# Designing a minibinder for an arginine-rich patch of an RNA methyltransferase

Arginine asks two things of a binding partner: its charged tip favors carboxylates and hydrogen-bond acceptors, while its long stem and flat face offer room for packing. This site on an RNA methyltransferase from candidate phyla bacteria spreads several arginines among tyrosines and exposed backbone, mostly on loops. A 93-residue minibinder has to balance polar and nonpolar chemistry to cover it.

The target sequence: MEREIVLLAHNIRSLWNVGSLFRTCDAFGVKKLCLTGYTATPPRREISKTALGSEEYVAWEYHRDSLNVINELRNGGYTIVALEQTDDAQTLSQFDAHEKMCLVVGHEVTGVPKEILELCDAKVQIPMKGKKESLNVAVAAGVAMYSLTIT

The starting binder: QNPYFFSHDYFQARALQDPDAPADEEEEEFEKAADEELEPPSPEYAEYYRRAQALLEYDENGMPKALPQEKLDQLKALLREMAAAVRERRAAQ

Here is the predicted structure of the unmutated complex.
């Protein structure tokens, strides 16, 4: 089954991570990358260094207000799923993927804000087997996009 | 107002003028200071933010628009003033 994924990146602080998100969105055929809040957008030199031109192929939008975008996606039939490494999050391997999903990732330190989480239909996590409790946000998004597009 | 938005708006507007120009030492120091401020800023940030917003223009999605160099220079001076005020407040605590 081919799934339609939108990635919403809210308050991503590192330009390196933004460029990496563009790269993986291109690789997995994500329908759209929504950059919200204080997430930087193209054209920025640092983004181009890790995106390597993918920002020209990935459909992307900027919206200062993420809640409006989330509500529009929900009204468009998207299931809103936050990627959060918390104990109350469902594991990614056990999550039943939907035909239309918006994957939400947030700030590298503080995560996805509460007001966004309240609009999400689900939270998913990537189980850690090693000593570290979390992944870099761009790496985690890549793992999740692969899982949600292949299965 | 969150200092991430002030610096975000400045750097986005600056990049529209010259997306390939690297940040200078002062701009790098300002971005580091904003990154260290994880909590909501004090009320004095509101005054600096209002002055910055008078120089900025936004599209319908809230993206900063390109600005003439004169306005970018004024925004940078405001960021410098704000950074100095934050340092003085921290030193007084």
């Amino acid at each position: 089954m081919e799934r339609e994924i939108v990635l919403l990146a809210h308050n991503i602080r590192s330009l390196w991570n933004v460029g990496s998100l563009f790269r993986t969105c291109d690789a997995f055929g994500v329908k759209k990358l929504c950059l919200t809040g204080y997430t930087a957008t193209p054209p920025r030199r640092e983004i181009s260094k890790t995106a390597l031109g993918s920002e020209e192929y990935v459909a992307w939008e900027y919206h200062r207000d993420s809640l409006n975008v989330i509500n529009e996606l929900r009204n468009g039939g998207y299931t809103i799923v936050a990627l959060e490494q918390t104990d109350d999050a469902q594991t990614l391997s056990q999550f039943d993927a939907h035909e239309k999903m918006c994957l939400v990732v947030g700030h590298e330190v503080t995560g996805v804000p509460k007001e966004i989480l309240e609009l999400c239909d689900a939270k998913v996590q990537i189980p850690m087997k090693g000593k570290k409790e979390s992944l870099n946000v761009a790496v985690a998004a890549g793992v999740a996009m692969y899982s949600l597009t292949i299965t | 107002q969150n200092p991430y938005f002030f610096s975000h708006d400045y750097f986005q507007a600056r990049a529209l003028q010259d997306p390939d120009a690297p940040a200078d030492e002062e701009e790098e120091e300002f971005e580091k200071a904003a990154d260290e401020e994880l909590e909501p800023p004090s009320p004095e940030y509101a005054e600096y933010y209002r002055r910055a917003q008078a120089l900025l223009e936004y599209d319908e999605n809230g993206m900063p628009k390109a600005l003439p160099q004169e306005k970018l220079d004024q925004l940078k001076a405001l960021l410098r003033e704000m950074a100095a005020a934050v340092r003085e407040r921290r030193a007084a605590q």

All structures and binding outcomes here are computational predictions, with nothing measured in a lab. Each variant is compared with its parent, the best design up to that point.

## Asp9Gln/Phe11Glu/Pro19Val

This variant ranks far lower than the starting design, which remains the parent. In the parent, Asp9 forms a salt bridge with target Arg64, Phe11 grazes target Arg44, and Pro19 rests on target Pro43 while making a backbone hydrogen bond to target Arg45. The variant cannot be placed reliably, so the lost charge and a loosened proline loop are only possible explanations.

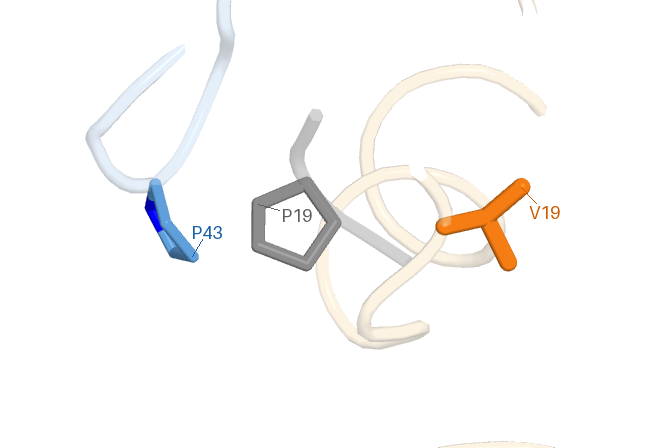
Pro19Val near target Pro43, overlaid on the parent's pose, with the old side chain in gray, the new one in orange and target residues in blue. Only one of the repeated predictions is pictured each time, with dashes for its possible hydrogen bonds; only those that persist from model to model count as bonds in the text.

## Asp9Ala/Leu16Glu/Tyr49His

These mutations come out behind in the prediction and are dropped. Target Arg64 loses both its salbridge partner, binder Asp9, and a hydrogen bond from binder Tyr49. Leu16's light touch on target Pro43 also disappears. Stripping two polar partners from one arginine is a plausible cost.

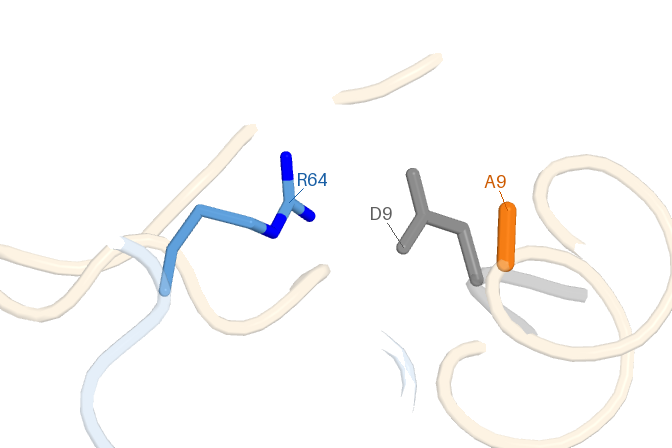
Asp9Ala beside target Arg64.

## Met63Ala

Met63Ala outperforms the parent in silico and is carried forward. The methionine, on a binder loop, lies against target Thr41 and Tyr62, whereas alanine reaches only Tyr62. Binder His8 also shifts its packing from target Tyr62 to Thr39, losing a hydrogen bond. The contacts do not readily explain the gain, though a smaller side chain may let the loop settle more comfortably.

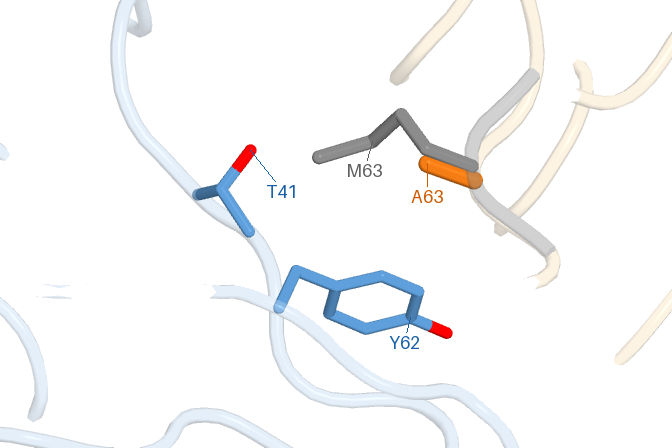
Met63Ala with target Thr41 and Tyr62.

## Gly62Trp

Gly62Trp is predicted to be severely damaging and is not kept. The glycine's backbone hydrogen bond to target Arg64 gives way to tryptophan packing. Next door, binder Asn61 loses its own backbone bond to that arginine and its contact with target His63. The loop probably needs glycine's small size or flexibility to line up with the target.

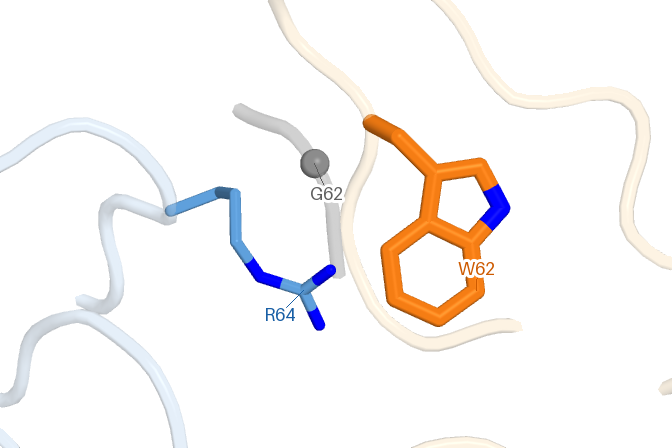
Gly62Trp next to target Arg64.

## Gln12His/Ala34Met

The pair ranks lower, so the parent stays. From the binder's first helix, Gln12 touches target Ala40 and hydrogen-bonds to target Thr41 and Arg44. Histidine keeps only the Thr41 bond, suggesting that its ring cannot match the reach of the flexible amide. Binder position 34 hardly meets target Arg13 with either side chain.

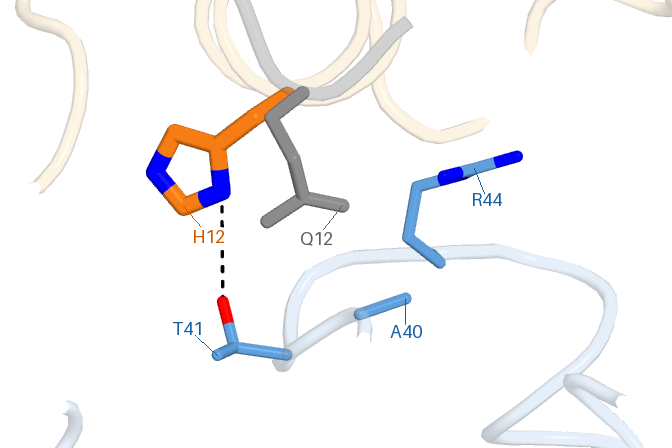
Gln12His among target Ala40, Thr41 and Arg44.

## Leu16Phe/Asp35Asn/Pro64Val

This combination falls far behind in the prediction and is discarded. Neutral Asn35 still touches target Arg13 but lacks the aspartate's salt bridge, and Phe16 loses the leucine's packing against target Pro43. Binder position 64 stays peripheral. The whole pose shifts as well, making the blame hard to assign.

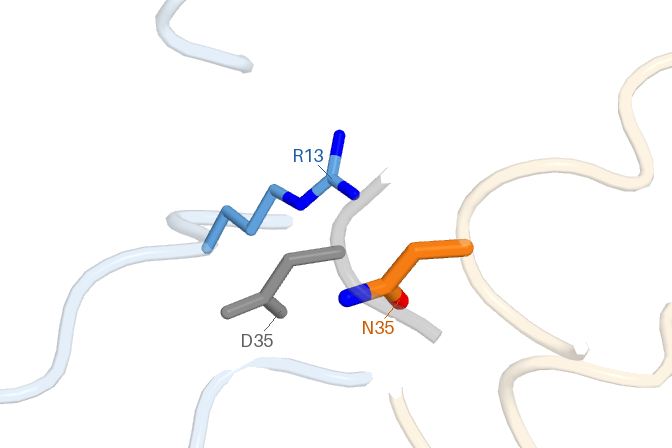
Asp35Asn beside target Arg13.

## Phe5Met

Phe5Met is predicted to be tolerated, ranking about level with the parent, which is retained. Both side chains lean on target Tyr38 from the first helix, so this contact apparently does not require an aromatic ring.

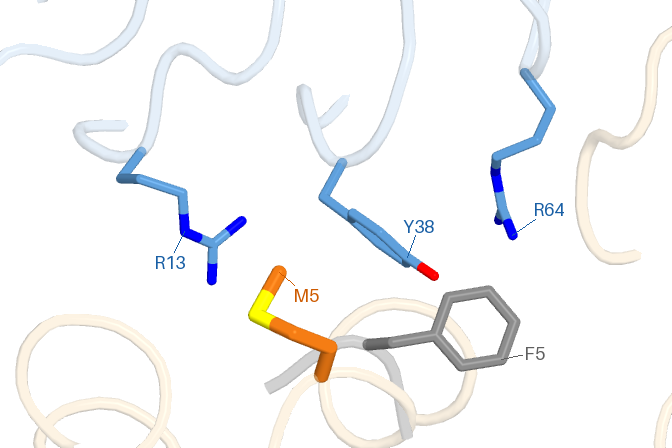
Phe5Met with target Arg13, Tyr38 and Arg64.

## His8Phe/Phe11Met/Gln17Leu

These first-helix mutations come out ahead in the prediction, giving a new parent. Phe8 covers target Tyr38, Thr39 and Ala40, as histidine does. Position 11 still only brushes target Arg44, position 17 has no lasting contact, and binder Gly62 loses its hydrogen bond to target Arg64. A more hydrophobic ring at position 8 could explain the gain, but no variant isolates it.

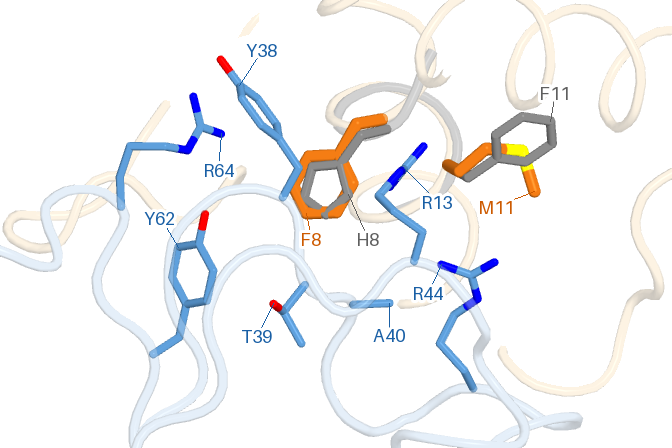
His8Phe and Phe11Met amid target residues including Tyr38, Thr39, Ala40 and Arg44.

## Phe5Leu/Glu31Asp/Gly62Lys

The variant underperforms badly in silico and is set aside. With no trustworthy pose, only the parent offers clues. There, Phe5 sits against target Tyr38, Glu31 pairs with target Arg13, and Gly62 lies close to target Arg64. A shorter acid may fall short of its partner, and lysine would bring bulk and positive charge near an arginine.

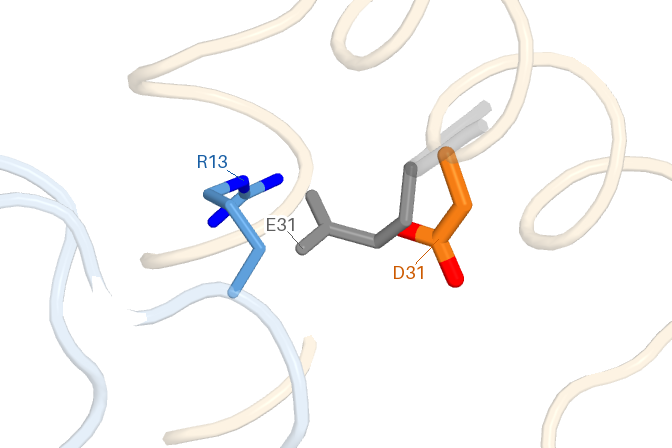
Glu31Asp near target Arg13, overlaid on the parent's pose.

## Phe5Tyr/Gly62Thr

Together these rank far lower, leaving the parent unchanged. The model again finds no convincing placement. Tyrosine adds a hydroxyl to the ring that meets target Tyr38, and threonine puts a branched side chain in the binder loop. Given the Gly62Trp result, losing glycine is the stronger suspect.

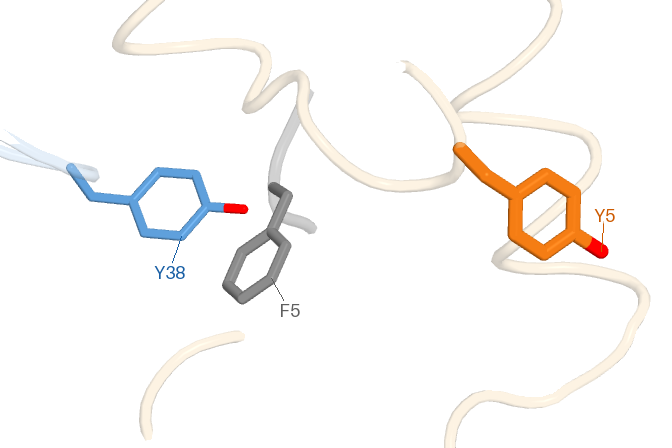
Phe5Tyr near target Tyr38, superimposed on the parent's pose.

## Ala15Leu/Asp20Glu/Ala23Lys

This set is predicted to be highly damaging and is dropped. Leu15 keeps alanine's contact with target Arg44, while Glu20 loses a faint one with target Arg45. Lys23 gains a salt bridge to target Glu46 but sits near the like charge of target Arg44. Binder Leu16 and Pro19 both come off target Pro43, so repulsion and disturbed packing may outweigh the new pairing.

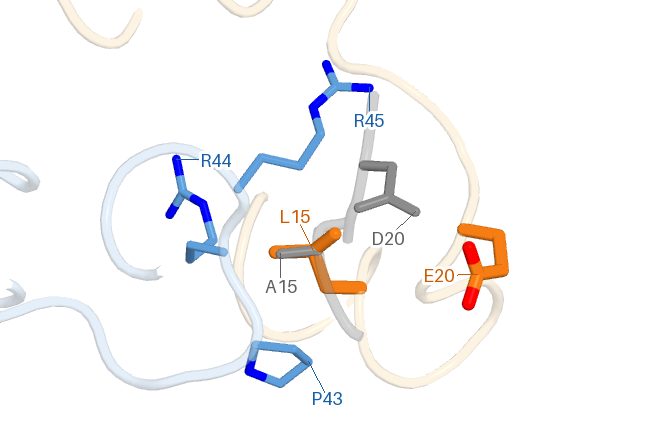
Ala15Leu and Asp20Glu along target Pro43, Arg44 and Arg45.

## Phe5Met/Asp35Trp

The double mutation ranks higher and becomes the parent. Met5 preserves the contact with target Tyr38. On the second helix, Asp35 gives up a salt bridge to target Arg13 and a hydrogen bond to target His107, and the tryptophan instead spreads across target Asn11, Ile12, Arg13, Tyr38 and His107. Binder Glu31 switches from target Arg13 to Arg44, while binder Glu36 now lies against Arg13.

Since Phe5Met alone is neutral in an earlier parent, the broad indole ring is the likely source of the gain.

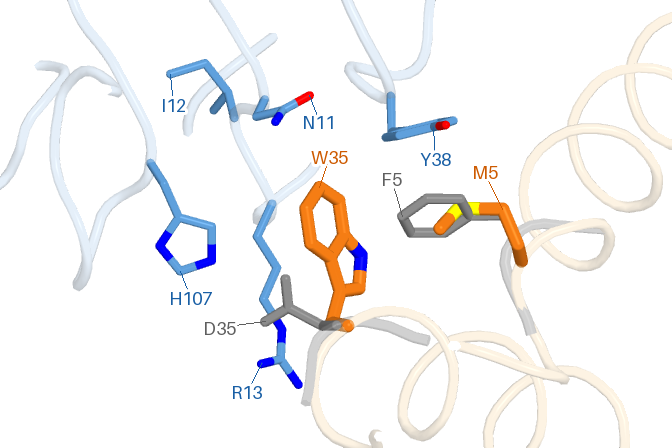
Asp35Trp and Phe5Met with target Asn11, Ile12, Arg13, Tyr38 and His107.

## Asp9Glu/Gln12Glu

These mutations come out far behind in the prediction and are not adopted. No dependable pose emerges. Lengthening Asp9 may upset its salt bridge with target Arg64, and Gln12Glu removes a hydrogen-bond donor from the network around target Thr41 and Arg44. Extra negative charge, it seems, does not automatically suit an arginine-rich surface.

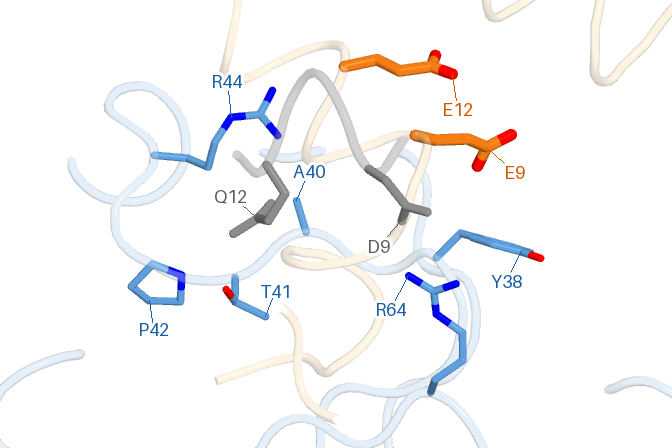
Gln12Glu and Asp9Glu overlaid on the parent's pose, near target residues including Thr41, Arg44 and Arg64.

## Glu31Asp/Trp35Phe/Glu36Leu

This variant underperforms by a wide margin in silico, and the parent stands. Its position on the target is uncertain. The mutations shorten the acid paired with target Arg44, shrink the ring at position 35 and remove the acid paired with target Arg13, any of which could matter.

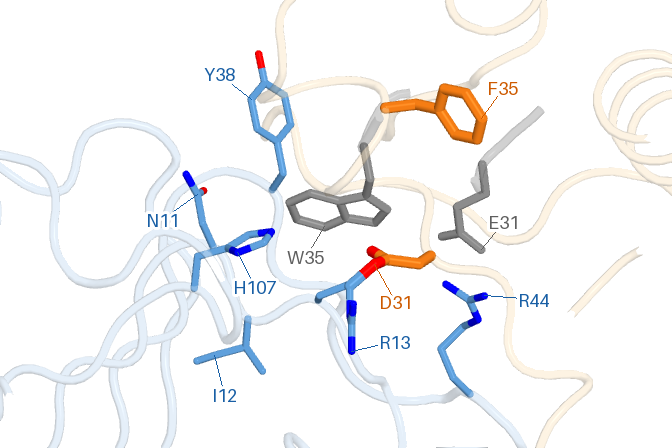
Trp35Phe and Glu31Asp with target residues including Arg13, Tyr38, Arg44 and His107.

## Met5Arg/Ala15Val/Glu36Ala

The trio ranks far lower and is rejected. Arg5 still meets target Tyr38, and Val15 touches target Pro43 as well as Arg44. However, Ala36 loses the salt bridge to target Arg13, and binder Gln12 loses hydrogen bonds to target Arg44 and the Thr41 backbone. Those losses, plus an added positive charge, probably outweigh the extra packing.

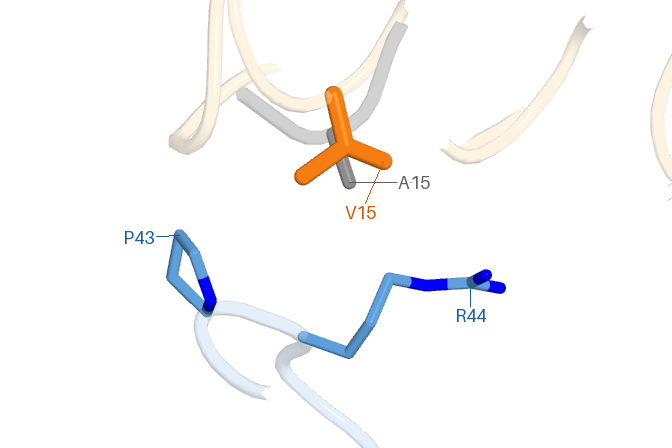
Ala15Val beside target Pro43 and Arg44.

## The resulting design

The best design carries Phe5Met/His8Phe/Phe11Met/Gln17Leu/Asp35Trp/Met63Ala. It ranks far higher than the start, and its interface is predicted with confidence.

Its sequence: QNPYMFSFDYMQARALLDPDAPADEEEEEFEKAAWEELEPPSPEYAEYYRRAQALLEYDENGAPKALPQEKLDQLKALLREMAAAVRERRAAQ

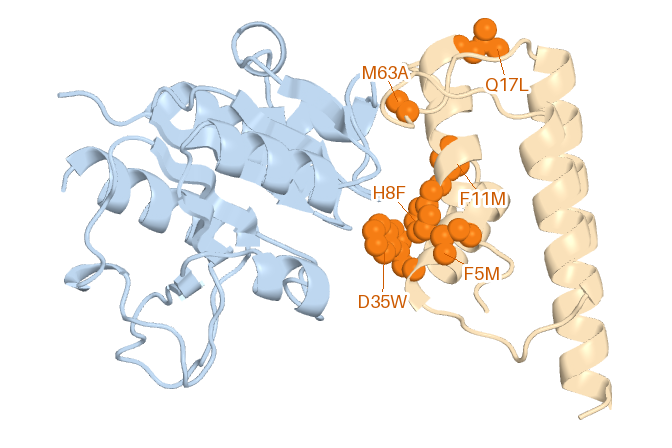
The final complex, with the target in pale blue, the binder in pale orange and side chains that differ from the start as orange spheres.

## What this target wants

The predictions favor hydrophobic packing flanked by well-placed acids. The binder's Met5, Phe8 and Trp35 gather around target Tyr38, with the large tryptophan also covering the target's Asn11 to Arg13 loop. Binder Asp9, Glu31 and Glu36 pair with target Arg64, Arg44 and Arg13, respectively.

Along the target's Ala40 to Arg45 stretch, the model prefers a binder with an amide that both donates and accepts hydrogen bonds at Gln12, a small Ala15, and nonpolar Leu16 and Pro19. Against target Tyr62 to Arg64, it favors the compact binder loop of Asn61, Gly62 and Ala63.

The clearest thing to avoid is bulk at binder position 62. Variants that resize or remove those three acids, replace Gln12, enlarge Ala15 or add positive charge also rank lower, although these warnings all come from mutations tested in combination.